# A minibinder against a DUF1617 family protein

The target was a DUF1617 family protein from Bacillaceae, possibly a single domain of it.

Target sequence: MIVKIENKYLEQAIDLLFHLSLKGKKSRHRTKLIRKMSERLQEVDEQRVELAKEHAKKDEDGEPVKIDGGKRFDIEDQEAFNHDLKELYEEQLVLDGGDNQGMLKTIRDVLLNCDKEFSGQEAAVYDYLCDQFEGGEA

Starting binder: SKEAKKMLKMLEKMLKNARKEYKKSVKDGNFAYESGFGKIIKLMIAMAKVMEIIEEEEAEDDDDDQ

Predicted starting complex, target first:
Amino acid sequence: MIVKIENKYLEQAIDLLFHLSLKGKKSRHRTKLIRKMSERLQEVDEQRVELAKEHAKKDEDGEPVKIDGGKRFDIEDQEAFNHDLKELYEEQLVLDGGDNQGMLKTIRDVLLNCDKEFSGQEAAVYDYLCDQFEGGEA
Amino acid sequence: SKEAKKMLKMLEKMLKNARKEYKKSVKDGNFAYESGFGKIIKLMIAMAKVMEIIEEEEAEDDDDDQ
Repeated sequence: MIVKIENKYLEQAIDLLFHLSLKGKKSRHRTKLIRKMSERLQEVDEQRVELAKEHAKKDEDGEPVKIDGGKRFDIEDQEAFNHDLKELYEEQLVLDGGDNQGMLKTIRDVLLNCDKEFSGQEAAVYDYLCDQFEGGEA
Repeated sequence: SKEAKKMLKMLEKMLKNARKEYKKSVKDGNFAYESGFGKIIKLMIAMAKVMEIIEEEEAEDDDDDQ
């Protein structure tokens, strides 16, 4: 079983999973998945910072120029940066079998049998996760 | 434990507040690591670690009940 989740959905997916009322094995597997998603999200944010540094204007010492009191990088070509950023967030976390197989099957069953009502953006995230866990069936 | 569950509630409140602050500061991806979204990520990791502690304690109780 292989599940693929675009980086741009990780934060919302983690939030959705945290708020599921689960016990026993279902709760432990939900938390294991949250741990993997959170670690991936940290890697993605580090990569975002590196992209911003690469696209930043450089000073005479070759260091990235910062603006807004040092809170932001001064981006040289915003369109090029936005393109690379979009690619980064469209990349997928790949969860494959091995040690993850039990977790992935458990969470698929949890998502597909979920009685919780979702609305708005949360419902879109729920539908996405269901699609990804169903599409991962092999 | 009561202490772990209390910590989880505290972290959840901190996360909710960090998200509100982040939404106010429009993001086009160019902010430095420590200026917003990094806090949200660190809080989510901390919450997951506390959840693991709670679940480990509950698994030990389940084993004793069997």

Every structure and every verdict on binding here came from computation, not measurement.

## The binder's two helices

The first design, I41->M/I45->N/M47->L, sent predicted binding sharply down. All three swaps lay in the binder's second helix, where I41 had rested against target L41, Q42 and D45, I45 against target S38, and M47 against target F18. No reliable pose emerged. Reshaping two nonpolar side chains and making a third polar may have spoiled the fit of this face.

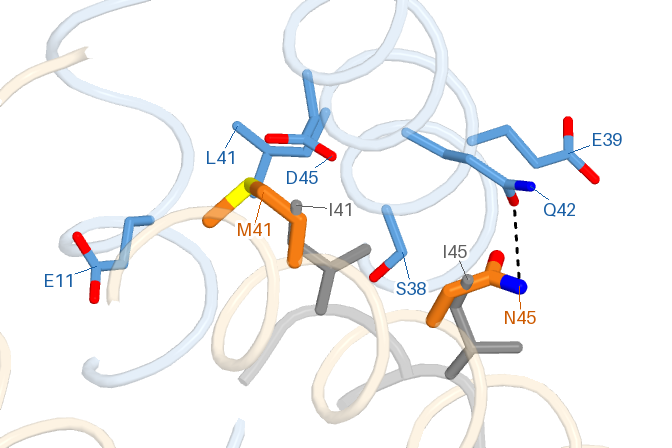
Binder swaps I41->M/I45->N near target S38, L41, Q42 and D45, with old side chains gray, new ones orange and target residues blue. In every panel, a dashed line is a polar contact in that particular model; the text goes by what most predictions agree on, which may be fewer bonds.

The effect of R19->F/K49->L/E55->D on predicted binding was negative, and the binder could not be placed with confidence. Its first-helix R19 had formed salt bridges with target E11 and D15, which phenylalanine cannot do. In the second helix, E55 had hydrogen-bonded to target S27 and T31. Removing the like charge of K49 beside target R35 evidently did not rescue the combination.

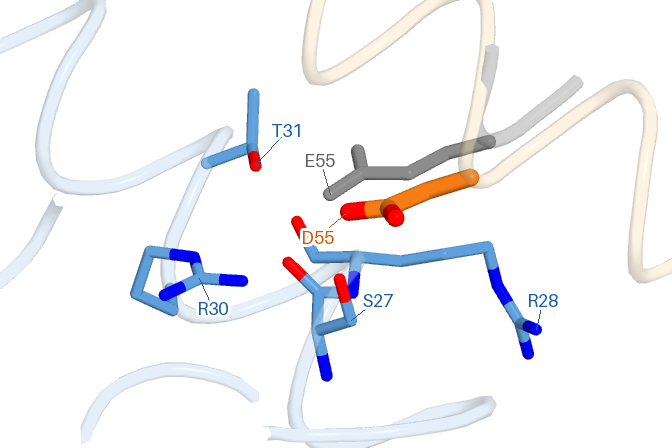
Binder E55->D near target S27, R28 and T31, with the variant laid onto the earlier pose.

## The connecting loop and its flanks

As a result of R19->K/N30->I/A32->E, predicted affinity was neither gained nor lost. Lysine preserved the salt bridges to target E11 and D15. The binder's loop gave up hydrogen bonds to target R48, K71, R72 and F73, but I30 and E32 settled against target K71, and binder Y33 against target K66, G70 and F73. The new packing may have offset the lost bonds. The parent sequence, the best design so far, remained the starting binder.

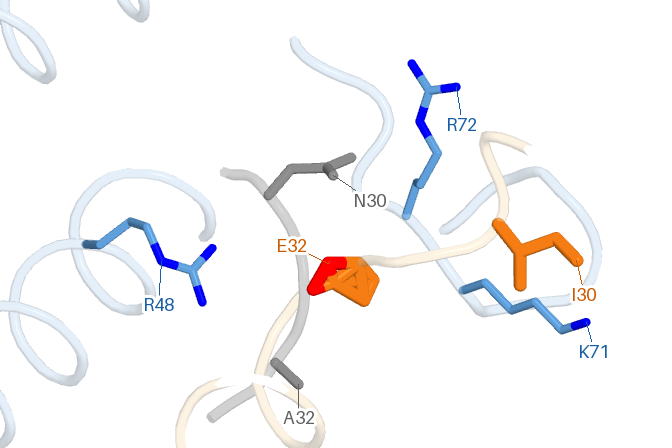
Binder N30->I/A32->E near target R48, K71 and R72, with the old binder laid onto the new pose.

With A32->S/F37->L/K49->T, the modelled complex held about as well as before. Binder S32 kept the backbone bond to target K71 and added contact with F73, while T49 offered target R35 a hydrogen bond in place of a like charge. The smaller L37, however, touched target D45 without reaching E11 and L41 as phenylalanine had. Gains and losses seemed to cancel, and the swaps were not kept.

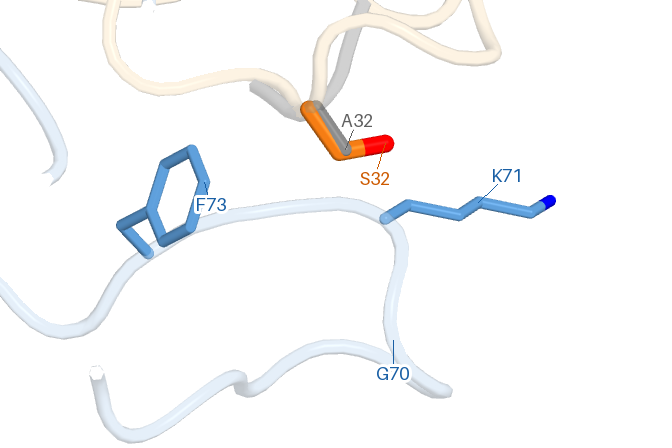
Binder A32->S beside target G70, K71 and F73.

For S25->A/E52->L, predicted binding went down, leaving no dependable pose. Binder S25, in the first helix, had only grazed target R72. E52, in the second, had lain against target T31 and formed a salt bridge with R35, so the loss of its charge was the likelier cause.

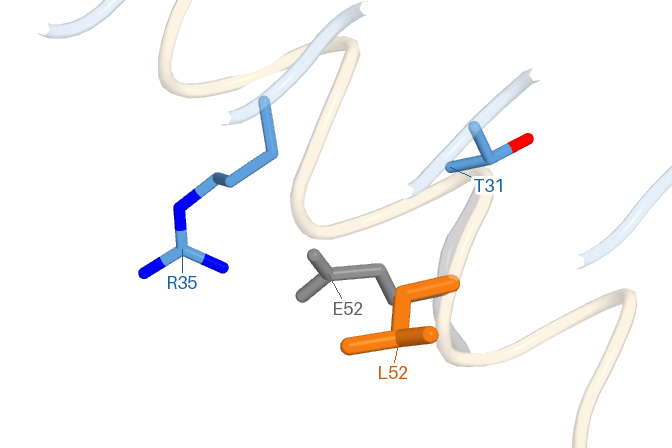
Binder E52->L near target T31 and R35, with the variant laid onto the earlier pose.

The effect of R19->N/G29->W/I45->L on computed binding was negative, and the pose was uncertain. Asparagine lacked the charge that had paired binder R19 with target E11 and D15. G29, at the end of the first helix, had bonded through its backbone to target R48, an approach that tryptophan might obstruct. Leucine also reshaped the side chain facing target S38.

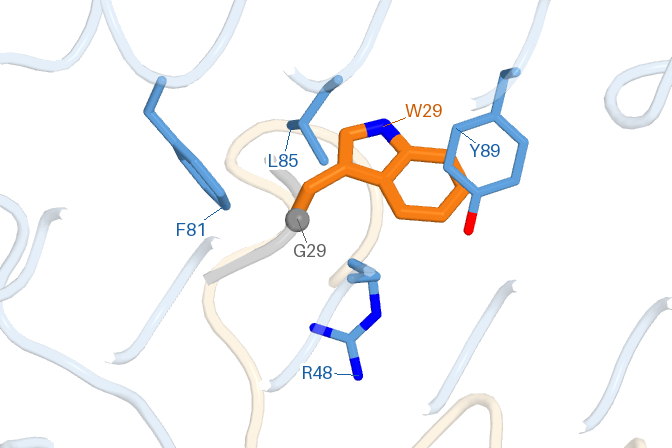
Binder G29->W near target R48, F81, L85 and Y89.

As a result of A32->E/F37->W/E55->L, predicted affinity was lost, along with any trustworthy pose. Binder E32 had been tolerated earlier, which cast suspicion on the other swaps. Tryptophan may have been too bulky for the site between target E11, L41 and D45, and L55 could not reproduce glutamate's hydrogen bonds to target S27 and T31.

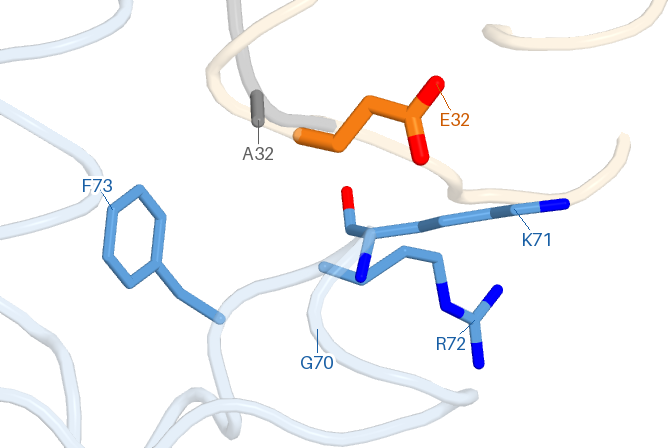
Binder A32->E beside target G70, K71, R72 and F73.

## The face of the second helix

Owing to M44->Y/A48->Y, the modelled complex strengthened. Binder M44 had touched target E11 and I14; tyrosine extended that contact to D15 and F18 and hydrogen-bonded to E11. Binder Y48 spread across target I34, R35 and S38, where alanine had reached only R35. The broader coverage apparently outweighed the loss of binder I45's contact with target S38 and binder E52's salt bridge. This design became the parent sequence.

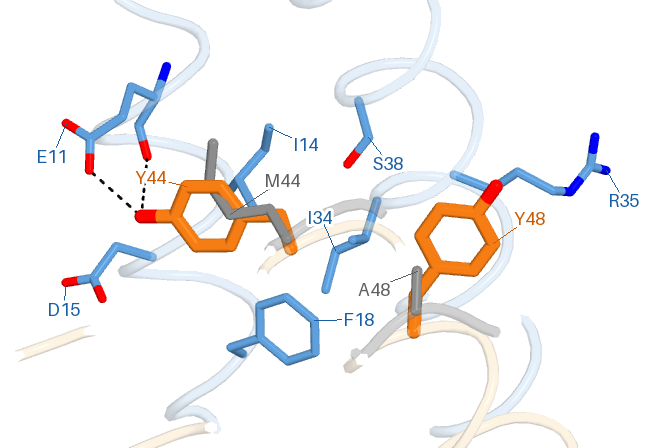
Binder M44->Y/A48->Y among target E11, I14, D15, F18, I34, R35 and S38.

With R19->N/Y48->W, predicted binding fell steeply. Binder N19 managed a hydrogen bond to target E11 but no salt bridges. W48 lay against target T31 and R35, leaving I34 and S38, and binder Y44 lost contact with target F18. Both weaker charge pairing and displaced packing could have contributed.

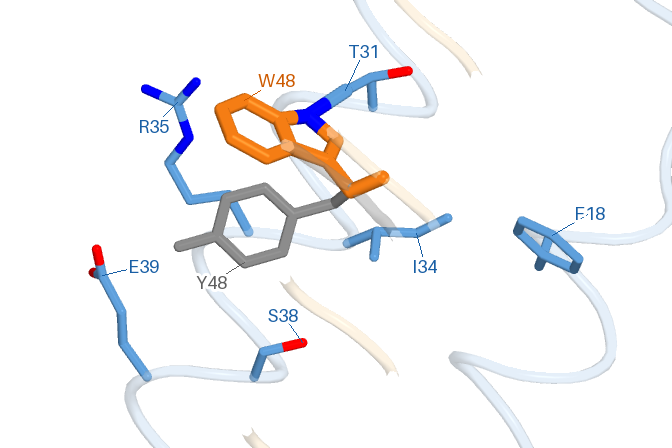
Binder Y48->W near target T31, I34, R35 and S38.

The effect of M47->Q/M51->V on predicted binding was strongly negative, and no convincing pose was found. Both binder methionines had packed against target F18. Their long, flexible, nonpolar side chains probably suited that ring better than a polar glutamine and a short valine together.

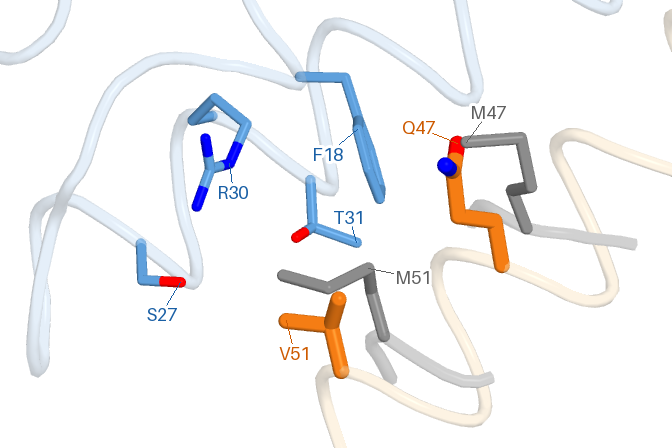
Binder M47->Q/M51->V near target F18, S27, R30 and T31.

As a result of Y48->R/M51->F/E52->K, much predicted affinity was lost, and the binder's placement was unresolved. Binder Y48 had covered target I34, R35 and S38, while E52 had touched T31. Two new positive charges near target R35 plausibly caused repulsion, though the simultaneous swap facing target F18 prevented a firm assignment.

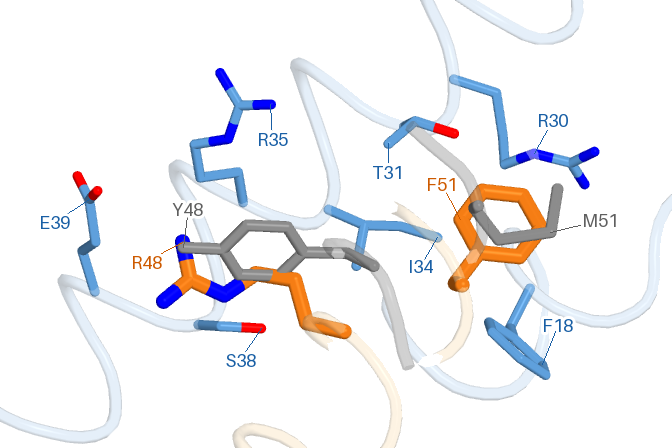
Binder Y48->R/M51->F near target F18, R30, I34 and R35.

## The loop near target R48

Owing to Y33->D/S35->K/F37->M, the predicted complex strengthened. Binder Y33 had only brushed target K71, whereas D33 made a backbone hydrogen bond to target R48 and lay against R72, placing an acid among basic residues. K35, like the serine before it, made little contact. M37 retained phenylalanine's packing on target E11 and L41, though not D45. The contacts pointed to D33, but did not isolate it. All three swaps entered the parent sequence.

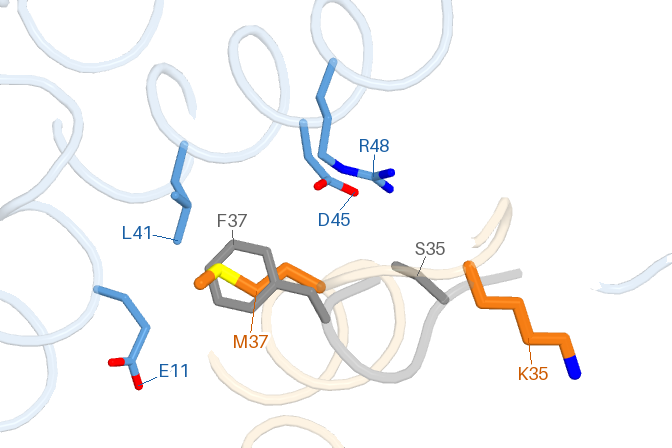
Binder S35->K/F37->M near target E11, L41, D45 and R48.

For A32->R/I41->F/E55->Q, predicted binding dropped sharply, with no credible pose. Binder A32 by now nestled against target R72, F73 and I75, its backbone paired with F73, and arginine would have brought bulk and a like charge there. F41 may have crowded target L41 and Q42, while Q55 removed a negative charge beside target R28.

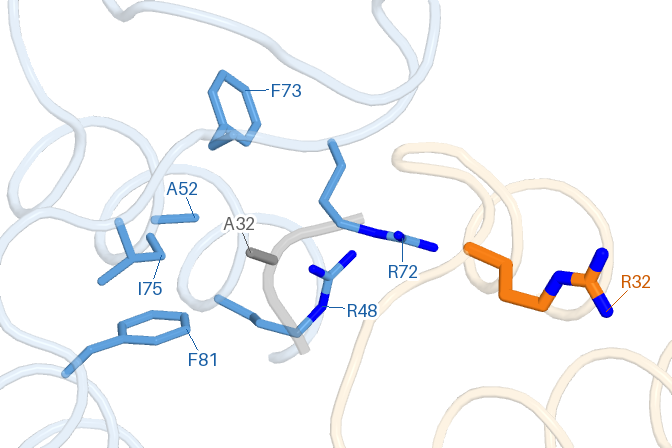
Binder A32->R near target R48, R72, F73 and I75, with the variant laid onto the earlier pose.

## The surface around target I34 and S38

The effect of R19->K/I45->F/Y48->V on predicted binding was positive. Binder K19 maintained the salt bridges to target E11 and D15. F45 packed against target S38 and E39, where isoleucine had made only glancing contact, and the compact V48 still covered target I34 and R35. Binder Y44 moved its hydrogen bond from target E11 to D15 and reached L41. Shifting the aromatic bulk one helical turn may have improved the fit, and this became the parent sequence.

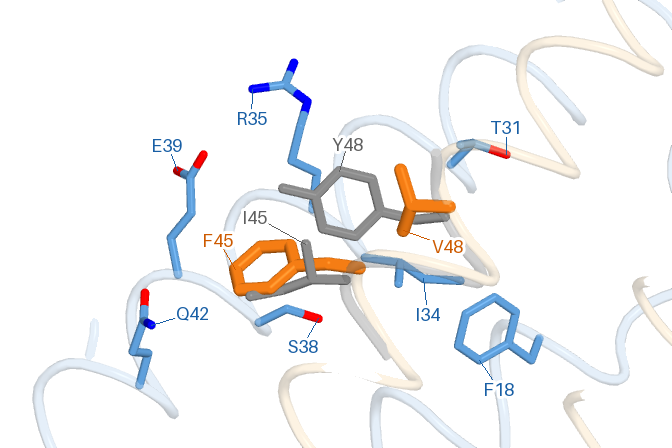
Binder I45->F/Y48->V near target I34, R35, S38 and E39.

As a result of G36->Q/M47->V/V48->L, predicted affinity fell a long way. Binder Q36 found no lasting partner, and neighbouring M37 lost its backbone bond to target D45, perhaps because the loop needed glycine's flexibility. V47 still touched target F18, but L48 slid from target R35 toward T31 while keeping I34.

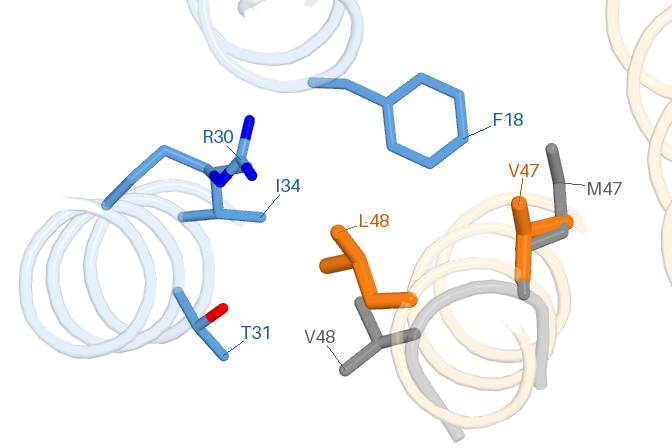
Binder M47->V/V48->L near target F18, T31 and I34, with the old binder laid onto the new pose.

## The edges and the patch around target F18

Owing to K19->R/E55->R, the modelled complex weakened. Binder R19 kept the salt bridges to target E11 and D15, although Y44 lost its bond to target D15. R55 gave up the hydrogen bonds to target S27 and T31 and lay against target R28, a like charge. Since arginine had served at position 19 before, the charge reversal seemed the likelier cause.

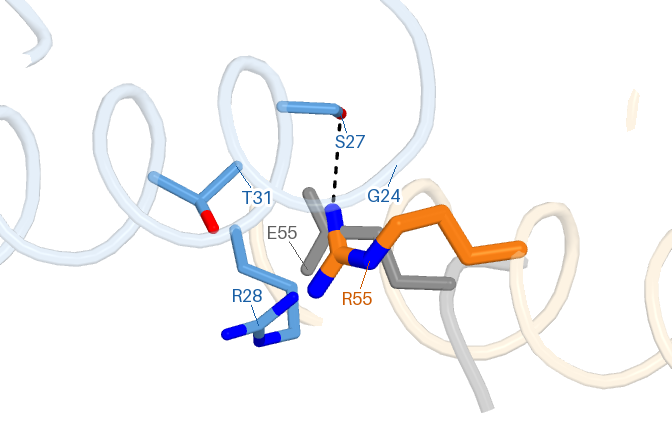
Binder E55->R near target S27, R28 and T31.

With E34->L/Y44->F/M51->F, predicted binding stayed put. In the binder's loop, L34 traded a salt bridge with target K66 for wider packing on K71, R72 and F73. F44 lost the hydrogen bond to target D15 but still covered I14, F18 and L41, and F51 packed on target F18 and R30, which methionine had only skimmed. Nonpolar contact apparently compensated for polar contact, and the parent sequence stood.

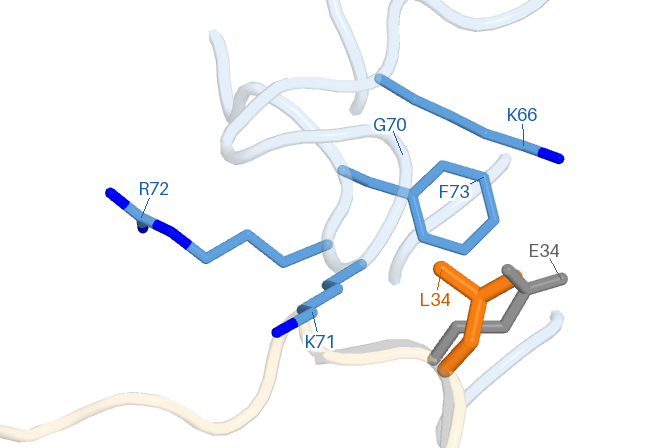
Binder E34->L beside target K66, K71, R72 and F73.

The effect of L15->R/E55->D on computed binding was negative. In the binder's first helix, R15 gained salt bridges to target E11 and D15, where leucine had hardly reached, and D55 kept glutamate's contacts with target S27, R28 and T31. These contacts did not explain the decline. One clue was that binder Y44 lost its hold on target D15 and L41, bonding to E11 instead.

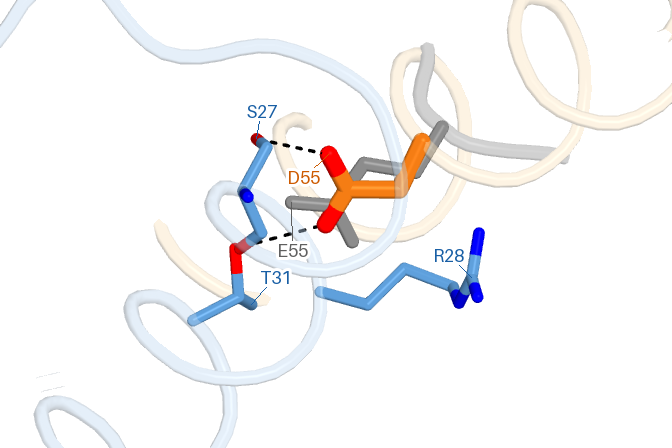
Binder E55->D near target S27, R28 and T31.

As a result of E12->M/A32->S/Y44->A, predicted affinity was lost. Binder M12 gained packing on target H19, and S32 preserved alanine's contacts with target F73 and I75. A44, however, gave up the contacts with target I14, F18 and L41 and the hydrogen bond to D15, the most plausible source of the loss.

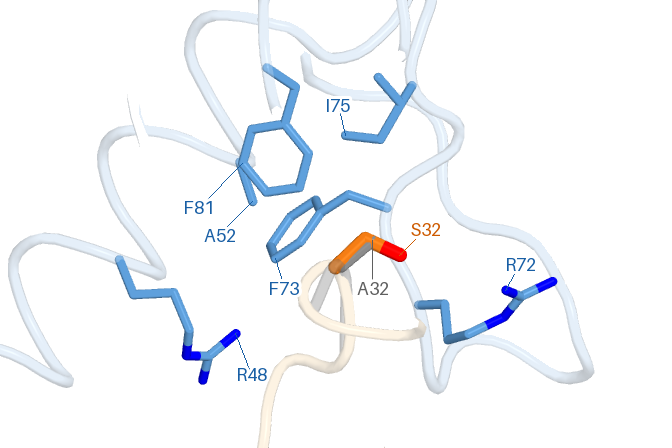
Binder A32->S near target R48, R72, F73 and I75.

## The assembled interface

The best design overall differed from the start by R19->K/Y33->D/S35->K/F37->M/M44->Y/I45->F/A48->V. It had a confidently modelled interface and was predicted to bind far better than the starting binder.

Final binder: SKEAKKMLKMLEKMLKNAKKEYKKSVKDGNFADEKGMGKIIKLYFAMVKVMEIIEEEEAEDDDDDQ

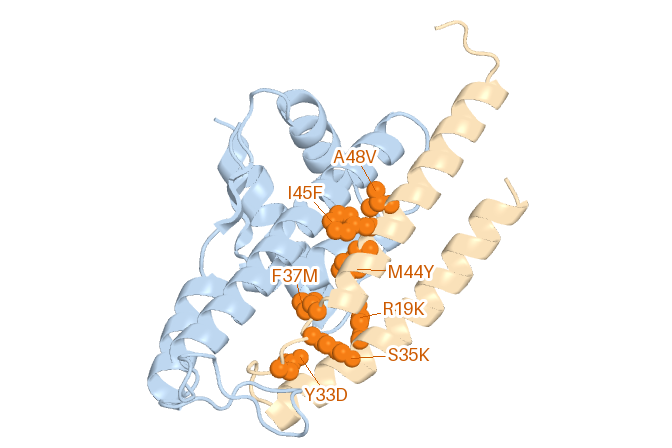
The whole final complex, with the target pale blue, the binder pale orange and side chains that differ from the start as orange spheres.

## What the target asked of a binder

Because swaps always came in groups, preferences at single positions remained inferences. The predictions favored an aromatic residue at binder position 44, covering target I14, F18 and L41, flanked by I41 and M47; every design that replaced either flanking residue fared far worse. They also favored F45 over target S38 and E39, paired with V48 on target I34 and R35.

Around this core, the models favored lysine or arginine at binder position 19, facing target E11 and D15, and glutamate at 55, facing target S27, R28 and T31. In the loop they favored backbone pairing from binder A32 and E34 to target F73 and K71, with F31 and an acidic D33 at target R48, and M37 against target E11, L41 and D45.

The predictions argued against removing the positive charge at binder position 19, shrinking 44 to alanine, replacing E55, crowding the glycines at 29 and 36, or adding positive charge opposite target R28, R35 or R72.